Side-chain edits in a nanobody against a Maridesulfovibrio HPt domain-containing protein

The binder covered a largely helical face of an HPt domain-containing protein from Maridesulfovibrio, a surface with a stretch of arginines and lysines beside a group of acidic residues. All structures and binding outcomes below were computed, and none was tested by experiment.

Target sequence: MLGESTYIVKIDPDLIDLAPVLMESLNQELDKMMLHIDDANFEKIEELAHSSRGAALTFGFDAYARKLRQLKKTSLDKDVLETIIIFKELRLLLDNVEFI

Starting nanobody (VHH): DVQLVESGGGLVQPGGSLRLSCAASGRRFSLMDMGWFRQAPGKEREFVVAIDDDGSTNDAVSLEGRFTISRDNAKNTVYLQINSLRPEDTAVYYCASYLPDTDSISVDESSYNYWGQGTLVTVSS

Predicted complex (target, then binder):
């Protein structure tokens, strides 16, 4: 799964002007989730993942949303190592977005 | 890396039942979509059934519900229950998996990254 350099997102033309705001919001929420791993606050990670997933689906970020679903599962299982791996995969997706 | 090992194949009578198992190794089993494919003699490999991490399934309609997939994440194992066996079900059955990047369960074998070596099911005519 790692190694894909470009994340193609087909965005609704009516939403394209909001894309920069969405990108900032998703990045900020990911940062918050990553901080909660230090305190093992998996409940908060799951809450933030749920909120981010709703926004991601609205804007057509289907792969990001699916990865957030996986994050909720590893958070529920309290699997620290897998949760950290998923944080890195989420960041990789956001860093490589290209809208079409 | 994920390794998949199928078992439970063999010779069965028409109308019988058989349960195949797929033992998976690897860290990410509970996150993966798991599927069964089969390849009958002289035919292309075809999708049978798949199951996602939450237990939702995607079944080949042409198989009339005779094939039921289940998973046991605690044992890293996937099962295929085959009922009402017919001679045309004779095939090598493959367990396969991938880490999904959408909520849809893929029926396309090219989406599946990991494959077992297969187990032969023979239905006597």
């Amino acid at each position: 799964m790692l190694g894909e350099s470009t994340y193609i997102v087909k965005i609704d033309p009516d939403l394209i002007d909001l894309a920069p705001v969405l990108m900032e919001s998703l990045n900020q929420e990911l940062d918050k989730m990553m901080l909660h791993i230090d305190d093992a606050n998996f409940e908060k990670i799951e809450e933030l993942a749920h909120s981010s997933r709703g926004a991601a689906l609205t804007f057509g970020f289907d792969a990001y949303a699916r990865k957030l679903r996986q994050l909720k599962k590893t958070s529920l299982d309290k699997d620290v190592l897998e949760t950290i791996i998923i944080f890195k995969e989420l960041r990789l997706l956001l860093d490589n977005v290209e809208f079409i | 890396d994920v390794q998949l090992v199928e078992s439970g194949g063999g010779l069965v009578q028409p109308g019988g039942s058989l349960r195949l198992s797929c033992a998976a190794s690897g860290r990410r089993f509970s996150l993966m979509d798991m599927g069964w494919f089969r390849q009958a003699p002289g035919k292309e490999r075809e999708f049978v059934v798949a199951i996602d991490d939450d237990g939702s399934t995607n079944d080949a309609v042409s198989l009339e519900g005779r094939f039921t997939i289940s998973r046991d994440n605690a044992k890293n194992t996937v099962y295929l229950q085959i009922n009402s066996l017919r001679p045309e079900d004779t095939a090598v059955y493959y367990c396969a998996s991938y880490l999904p990047d959408t909520d849809s369960i893929s029926v396309d074998e090219s989406s599946y990254n990991y494959w077992g070596q297969g187990t032969l099911v023979t239905v006597s005519s």

Residues are numbered sequentially along each chain, not by an antibody scheme. Each trial edited the best design so far, called the reference, which at first was the starting nanobody. Edits were carried forward only where stated.

1. Against the reference, R27->H was predicted to leave a poorer binder. In CDR1, R27 had formed a salt bridge with target E82, whereas the variant could not be docked with confidence. Histidine is shorter and mostly uncharged at neutral pH, so it probably could not sustain that pairing.

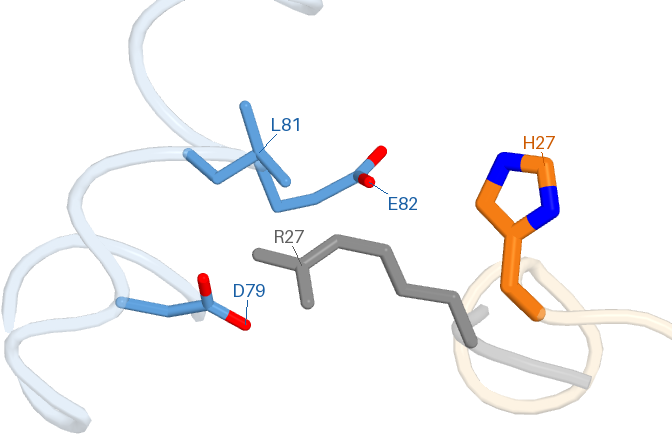
R27->H near target D79, L81 and E82, with the old side chain in gray, the new one in orange and target residues in blue. Each close-up shows one of several predicted models, with close polar atoms joined by dashes; the text goes by what most predictions agree on, which may be fewer bonds.

2. The model suggested that D103->S greatly hindered recognition of the target. D103, in CDR3, had made salt bridges with target R53, R66 and R69, and no reliable binding mode emerged with serine. A small hydroxyl side chain would be a weak partner for clustered arginines, suggesting that the carboxylate helped anchor the loop.

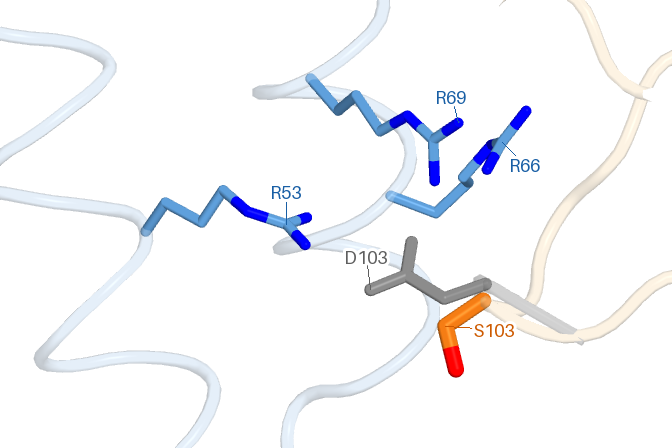
D103->S, with the variant laid onto the earlier pose, near target R53, R66 and R69.

3. Predicted binding by the R28->T variant trailed that of the reference by a wide margin. R28, in CDR1, had packed against target E82 and paired with E82 and E89, despite lying near the like charge of target K67. The variant's placement was uncertain, plausibly because threonine has neither the reach nor the charge to engage those glutamates.

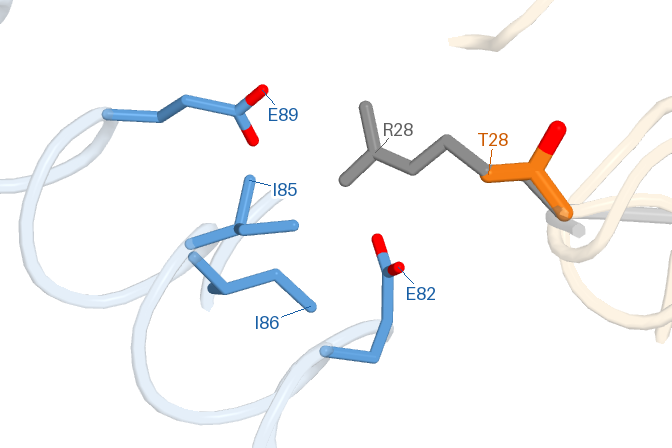
R28->T, with the variant laid onto the earlier pose, near target E82, I85, I86 and E89.

4. S30->R was predicted to yield a better binder than the reference. The CDR1 serine had only grazed target K73 and D77, while arginine formed salt bridges with target D77 and D79. Its long, positive side chain appeared to exploit acidic groups that serine had left largely unused. This variant became the reference.

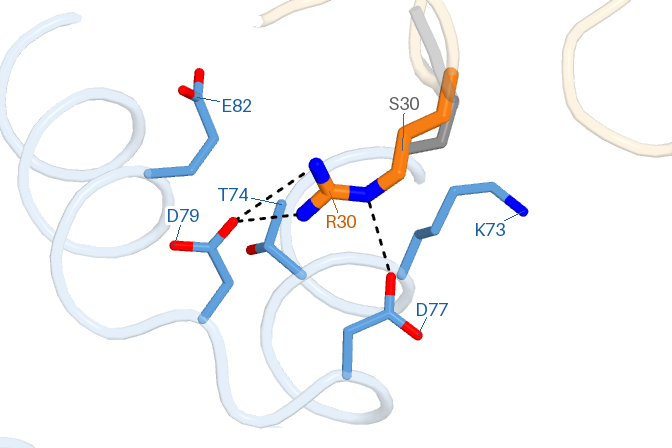
S30->R near target K73, T74, D77, D79 and E82.

5. In the model, R30->Q + D52->Q strongly impaired recognition. Q30 rested against target K73 instead of pairing with D77 and D79, and in CDR2, Q52 made a hydrogen bond to target R69 in place of a salt bridge. Binder R27 also lost its contacts with target D79 and L81. Removing complementary charges was the likely cost, although it could not be divided between the edits.

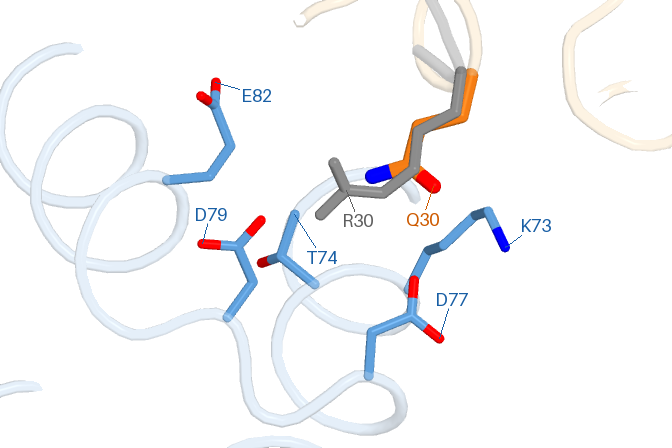
R30->Q near target K73, T74, D77, D79 and E82.

6. Computed binding by the T102->S + S104->E variant surpassed that of the reference. In CDR3, position 102 kept its backbone hydrogen bond to target R66, and position 104 had no persistent target contact before or after. Binder L31 gained a backbone hydrogen bond to target Q70, while binder D103 lost its salt bridge to R66. These shifts did not clearly explain the gain or assign it to either edit. Both were carried into the new reference.

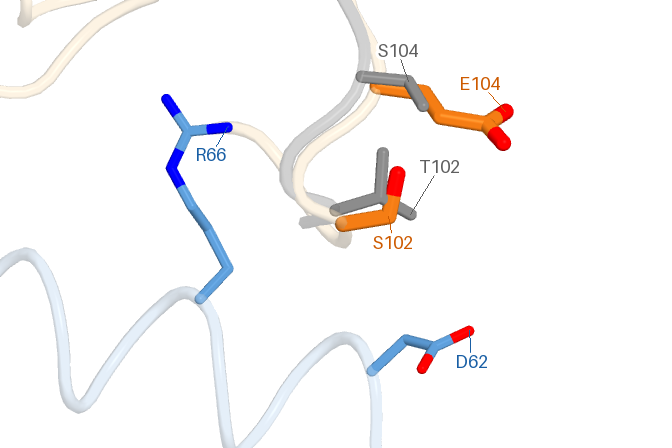
T102->S + S104->E near target D62 and R66.

7. Relative to the reference, S102->T was expected to leave a weaker binder. The restored threonine only brushed target R66, without the backbone hydrogen bond. Binder D103 regained its salt bridge to R66, and binder L31 lost its bond to target Q70. This reversal showed that serine was preferred with E104 present, but left the contribution of E104 itself unresolved.

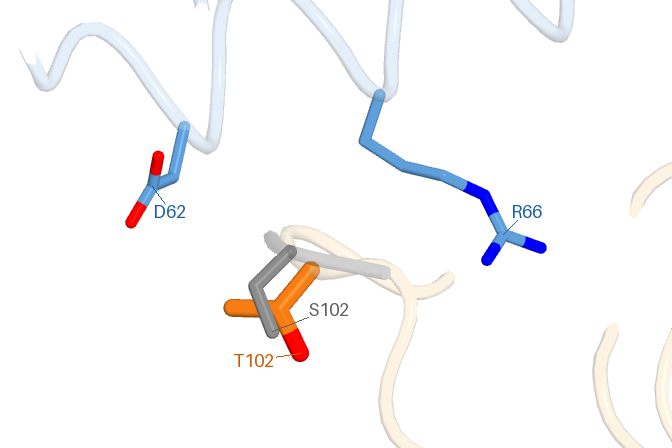
S102->T near target D62 and R66.

8. The model indicated that R28->T, now applied to the updated reference, severely hindered recognition. The arginine had still paired with target E82 and E89, and its replacement again left no dependable pose. The edits adopted since trial 3 evidently did not compensate for its loss.

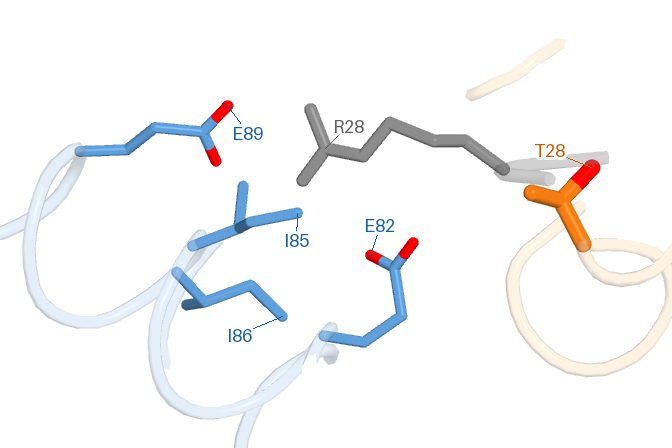
R28->T near target E82, I85, I86 and E89.

9. Predicted binding by the D54->T variant fell far below that of the reference. In CDR2, D54 had formed salt bridges with target R69 and K73, whereas threonine merely lay against R69. Neighbouring binder D53 also stopped packing against K73. Neutral contact seemed a poor substitute for negative charge between these basic side chains.

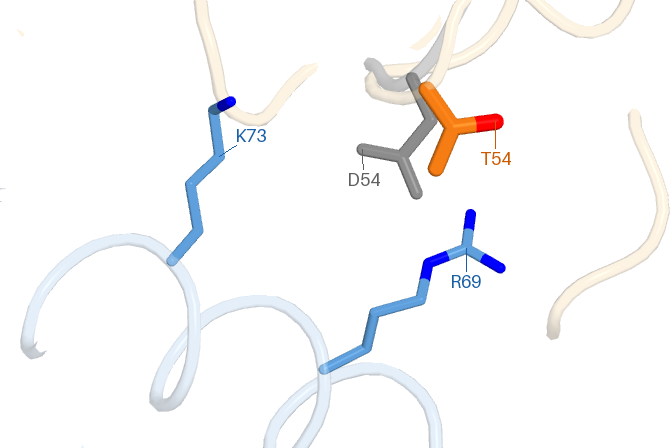
D54->T near target R69 and K73.

10. Against the reference, D53->Q was predicted to leave binding essentially unchanged. This CDR2 aspartate had paired with target R66 and R69 and packed against K73. Glutamine hydrogen-bonded to R66 and the backbone of R69, and packed against R66 and K73. Binder L31 gained contact with target T74 but lost its bond to Q70. The new interactions may have offset the missing charge, and the reference kept its aspartate.

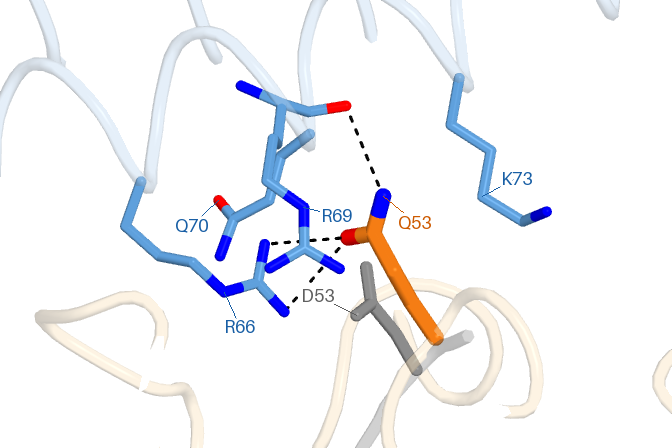
D53->Q near target R66, R69, Q70 and K73.

11. The model suggested that R28->L sharply reduced recognition. As with threonine, the arginine's salt bridges to target E82 and E89 gave way to an uncertain pose. Leucine offers more nonpolar bulk but no charge, so the results together pointed to a need for a long, positive side chain.

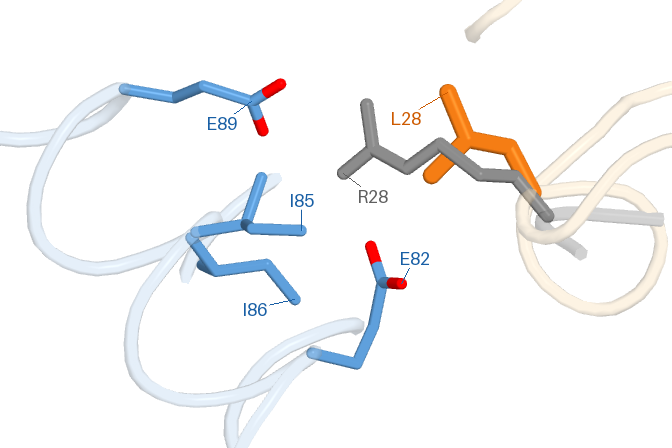
R28->L, with the variant laid onto the earlier pose, near target E82, I85, I86 and E89.

12. Modelled binding by the R30->Y variant trailed that of the reference. Tyrosine packed against target K73 and T74 and hydrogen-bonded to D79, and binder L31 added packing against K73 and T74. These contacts apparently did not repay the lost salt bridges to target D77 and D79, consistent with charge mattering more than size here.

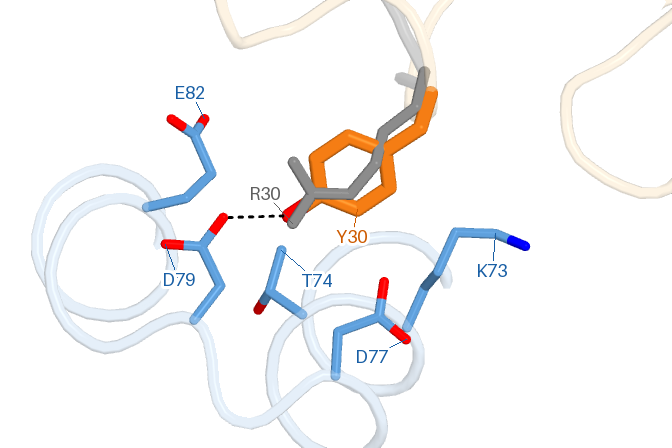
R30->Y near target K73, T74, D77, D79 and E82.

13. L31->F was predicted to give a binder about equal to the reference. The CDR1 leucine had packed against target Q70 and E82, with a backbone hydrogen bond to Q70. Phenylalanine extended the packing to target K73, T74 and I86, but the hydrogen bond disappeared, as did the packing of binder R28 against E82. The site seemed to accept a larger hydrophobic group without net benefit, and leucine was retained.

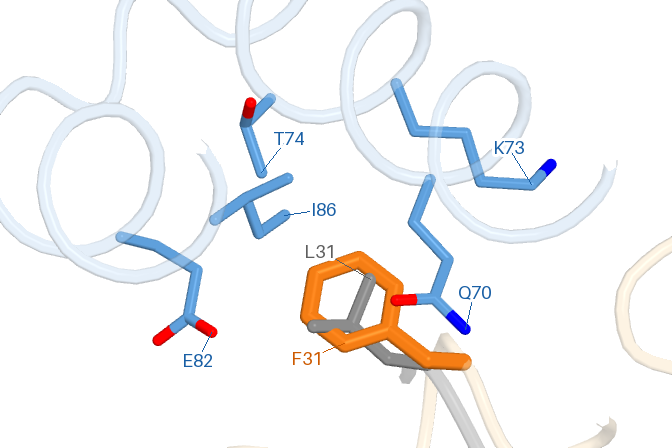
L31->F near target Q70, K73, T74, E82 and I86.

14. According to the model, S102->I hindered recognition. Isoleucine preserved the backbone hydrogen bond to target R66. Binder D103 regained its salt bridge to R66, and the backbone hydrogen bond to target Q70 passed from binder L31 to P100. The contacts gave no clear cause, but isoleucine and threonine both branch at the beta carbon, which may have constrained the loop unfavorably.

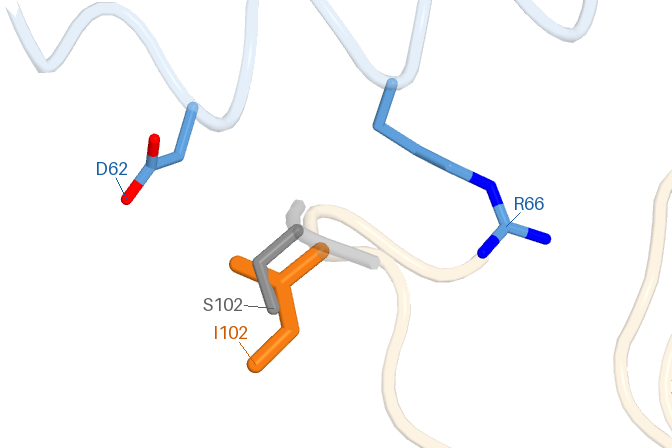
S102->I near target D62 and R66.

15. Computed binding by the D103->G variant lagged far behind that of the reference. The salt bridges to target R53 and R69 vanished, and glycine made only glancing contact with target D62, A63 and R66. In CDR2, binder D53 took over the salt bridge to target K73 from D54. As with serine, the missing carboxylate was the likely cause, perhaps compounded by greater loop flexibility.

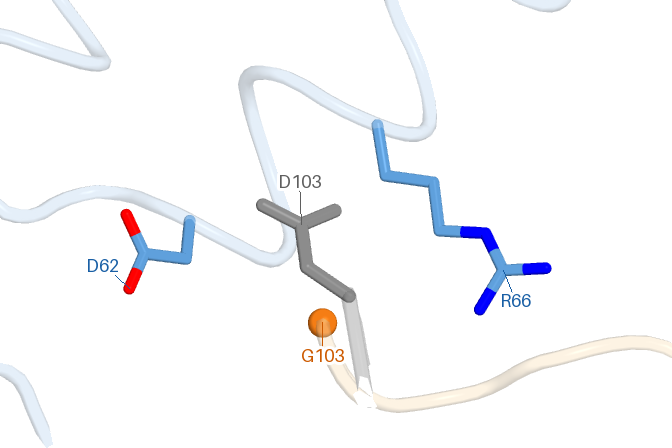
D103->G, with the old binder laid onto the new pose, near target D62 and R66.

16. Against the reference, L99->N was predicted to produce a better binder. The CDR3 leucine had scarcely reached target Q70, and asparagine had no lasting target contact, although binder L31 gained packing against target T74. The contacts did not account well for the improvement, which may have been an indirect effect on loop shape. This variant became the reference.

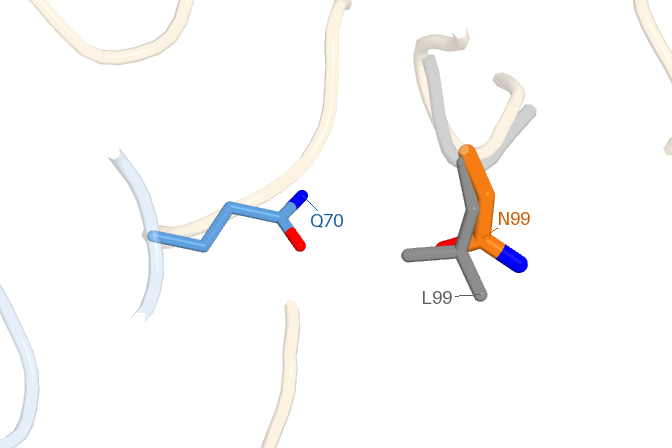
L99->N near target Q70.

17. The model suggested that S102->H + D103->E greatly hindered recognition. H102 kept the backbone hydrogen bond to target R66. E103 kept the salt bridges to target R53 and R69, packed against L57 and hydrogen-bonded to the backbone of R66, while binder L31 lost its packing against target E82. With the charge pairs intact, the contacts did not explain so large a loss. The bulkier residues may have strained CDR3, but neither was tested alone.

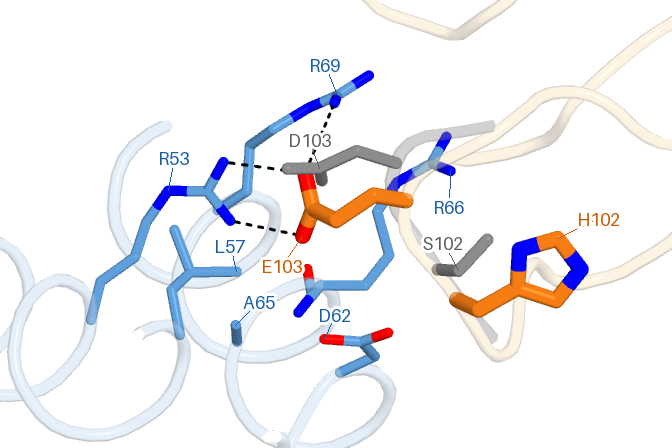
S102->H + D103->E near target R53, L57, D62, A65, R66 and R69.

The best design came from trial 16 and carried S30->R + L99->N + T102->S + S104->E. Its interface was modelled with confidence, and it was predicted to bind far better than the starting nanobody.

Final nanobody: DVQLVESGGGLVQPGGSLRLSCAASGRRFRLMDMGWFRQAPGKEREFVVAIDDDGSTNDAVSLEGRFTISRDNAKNTVYLQINSLRPEDTAVYYCASYNPDSDEISVDESSYNYWGQGTLVTVSS

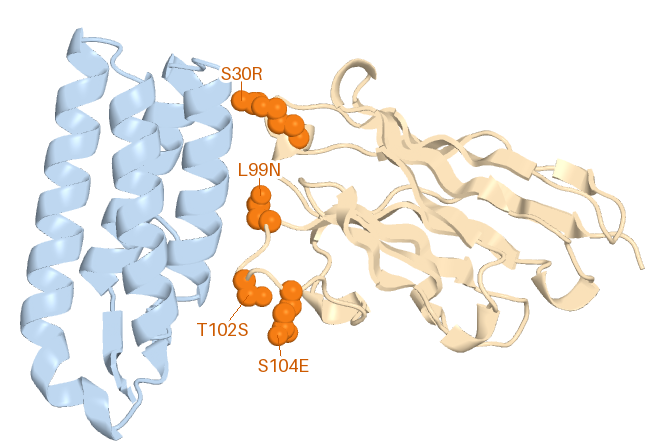
The final complex, with the target in pale blue, the binder in pale orange and side chains that differ from the start as orange spheres.

Overall, the predictions favored a binder whose charges complemented each part of the target surface. In CDR1, they favored arginines at 27, 28 and 30, facing target D77, D79, E82 and E89. Opposite target R53, R69 and K73, they favored aspartates at binder positions 54 and 103. Binder D33 and D52 also paired with target R66 and R69, respectively, but their individual importance was not isolated.

Binder position 53 tolerated glutamine, and position 31 accepted leucine or phenylalanine. In CDR3, the predictions preferred a small, unbranched serine at 102 and asparagine over leucine at 99, while E104 was retained without evidence of a benefit of its own. They argued against neutral replacements at 27, 28, 30, 54 and 103, even those that added packing, against beta-branched residues at 102, and against enlarging 102 and 103 together.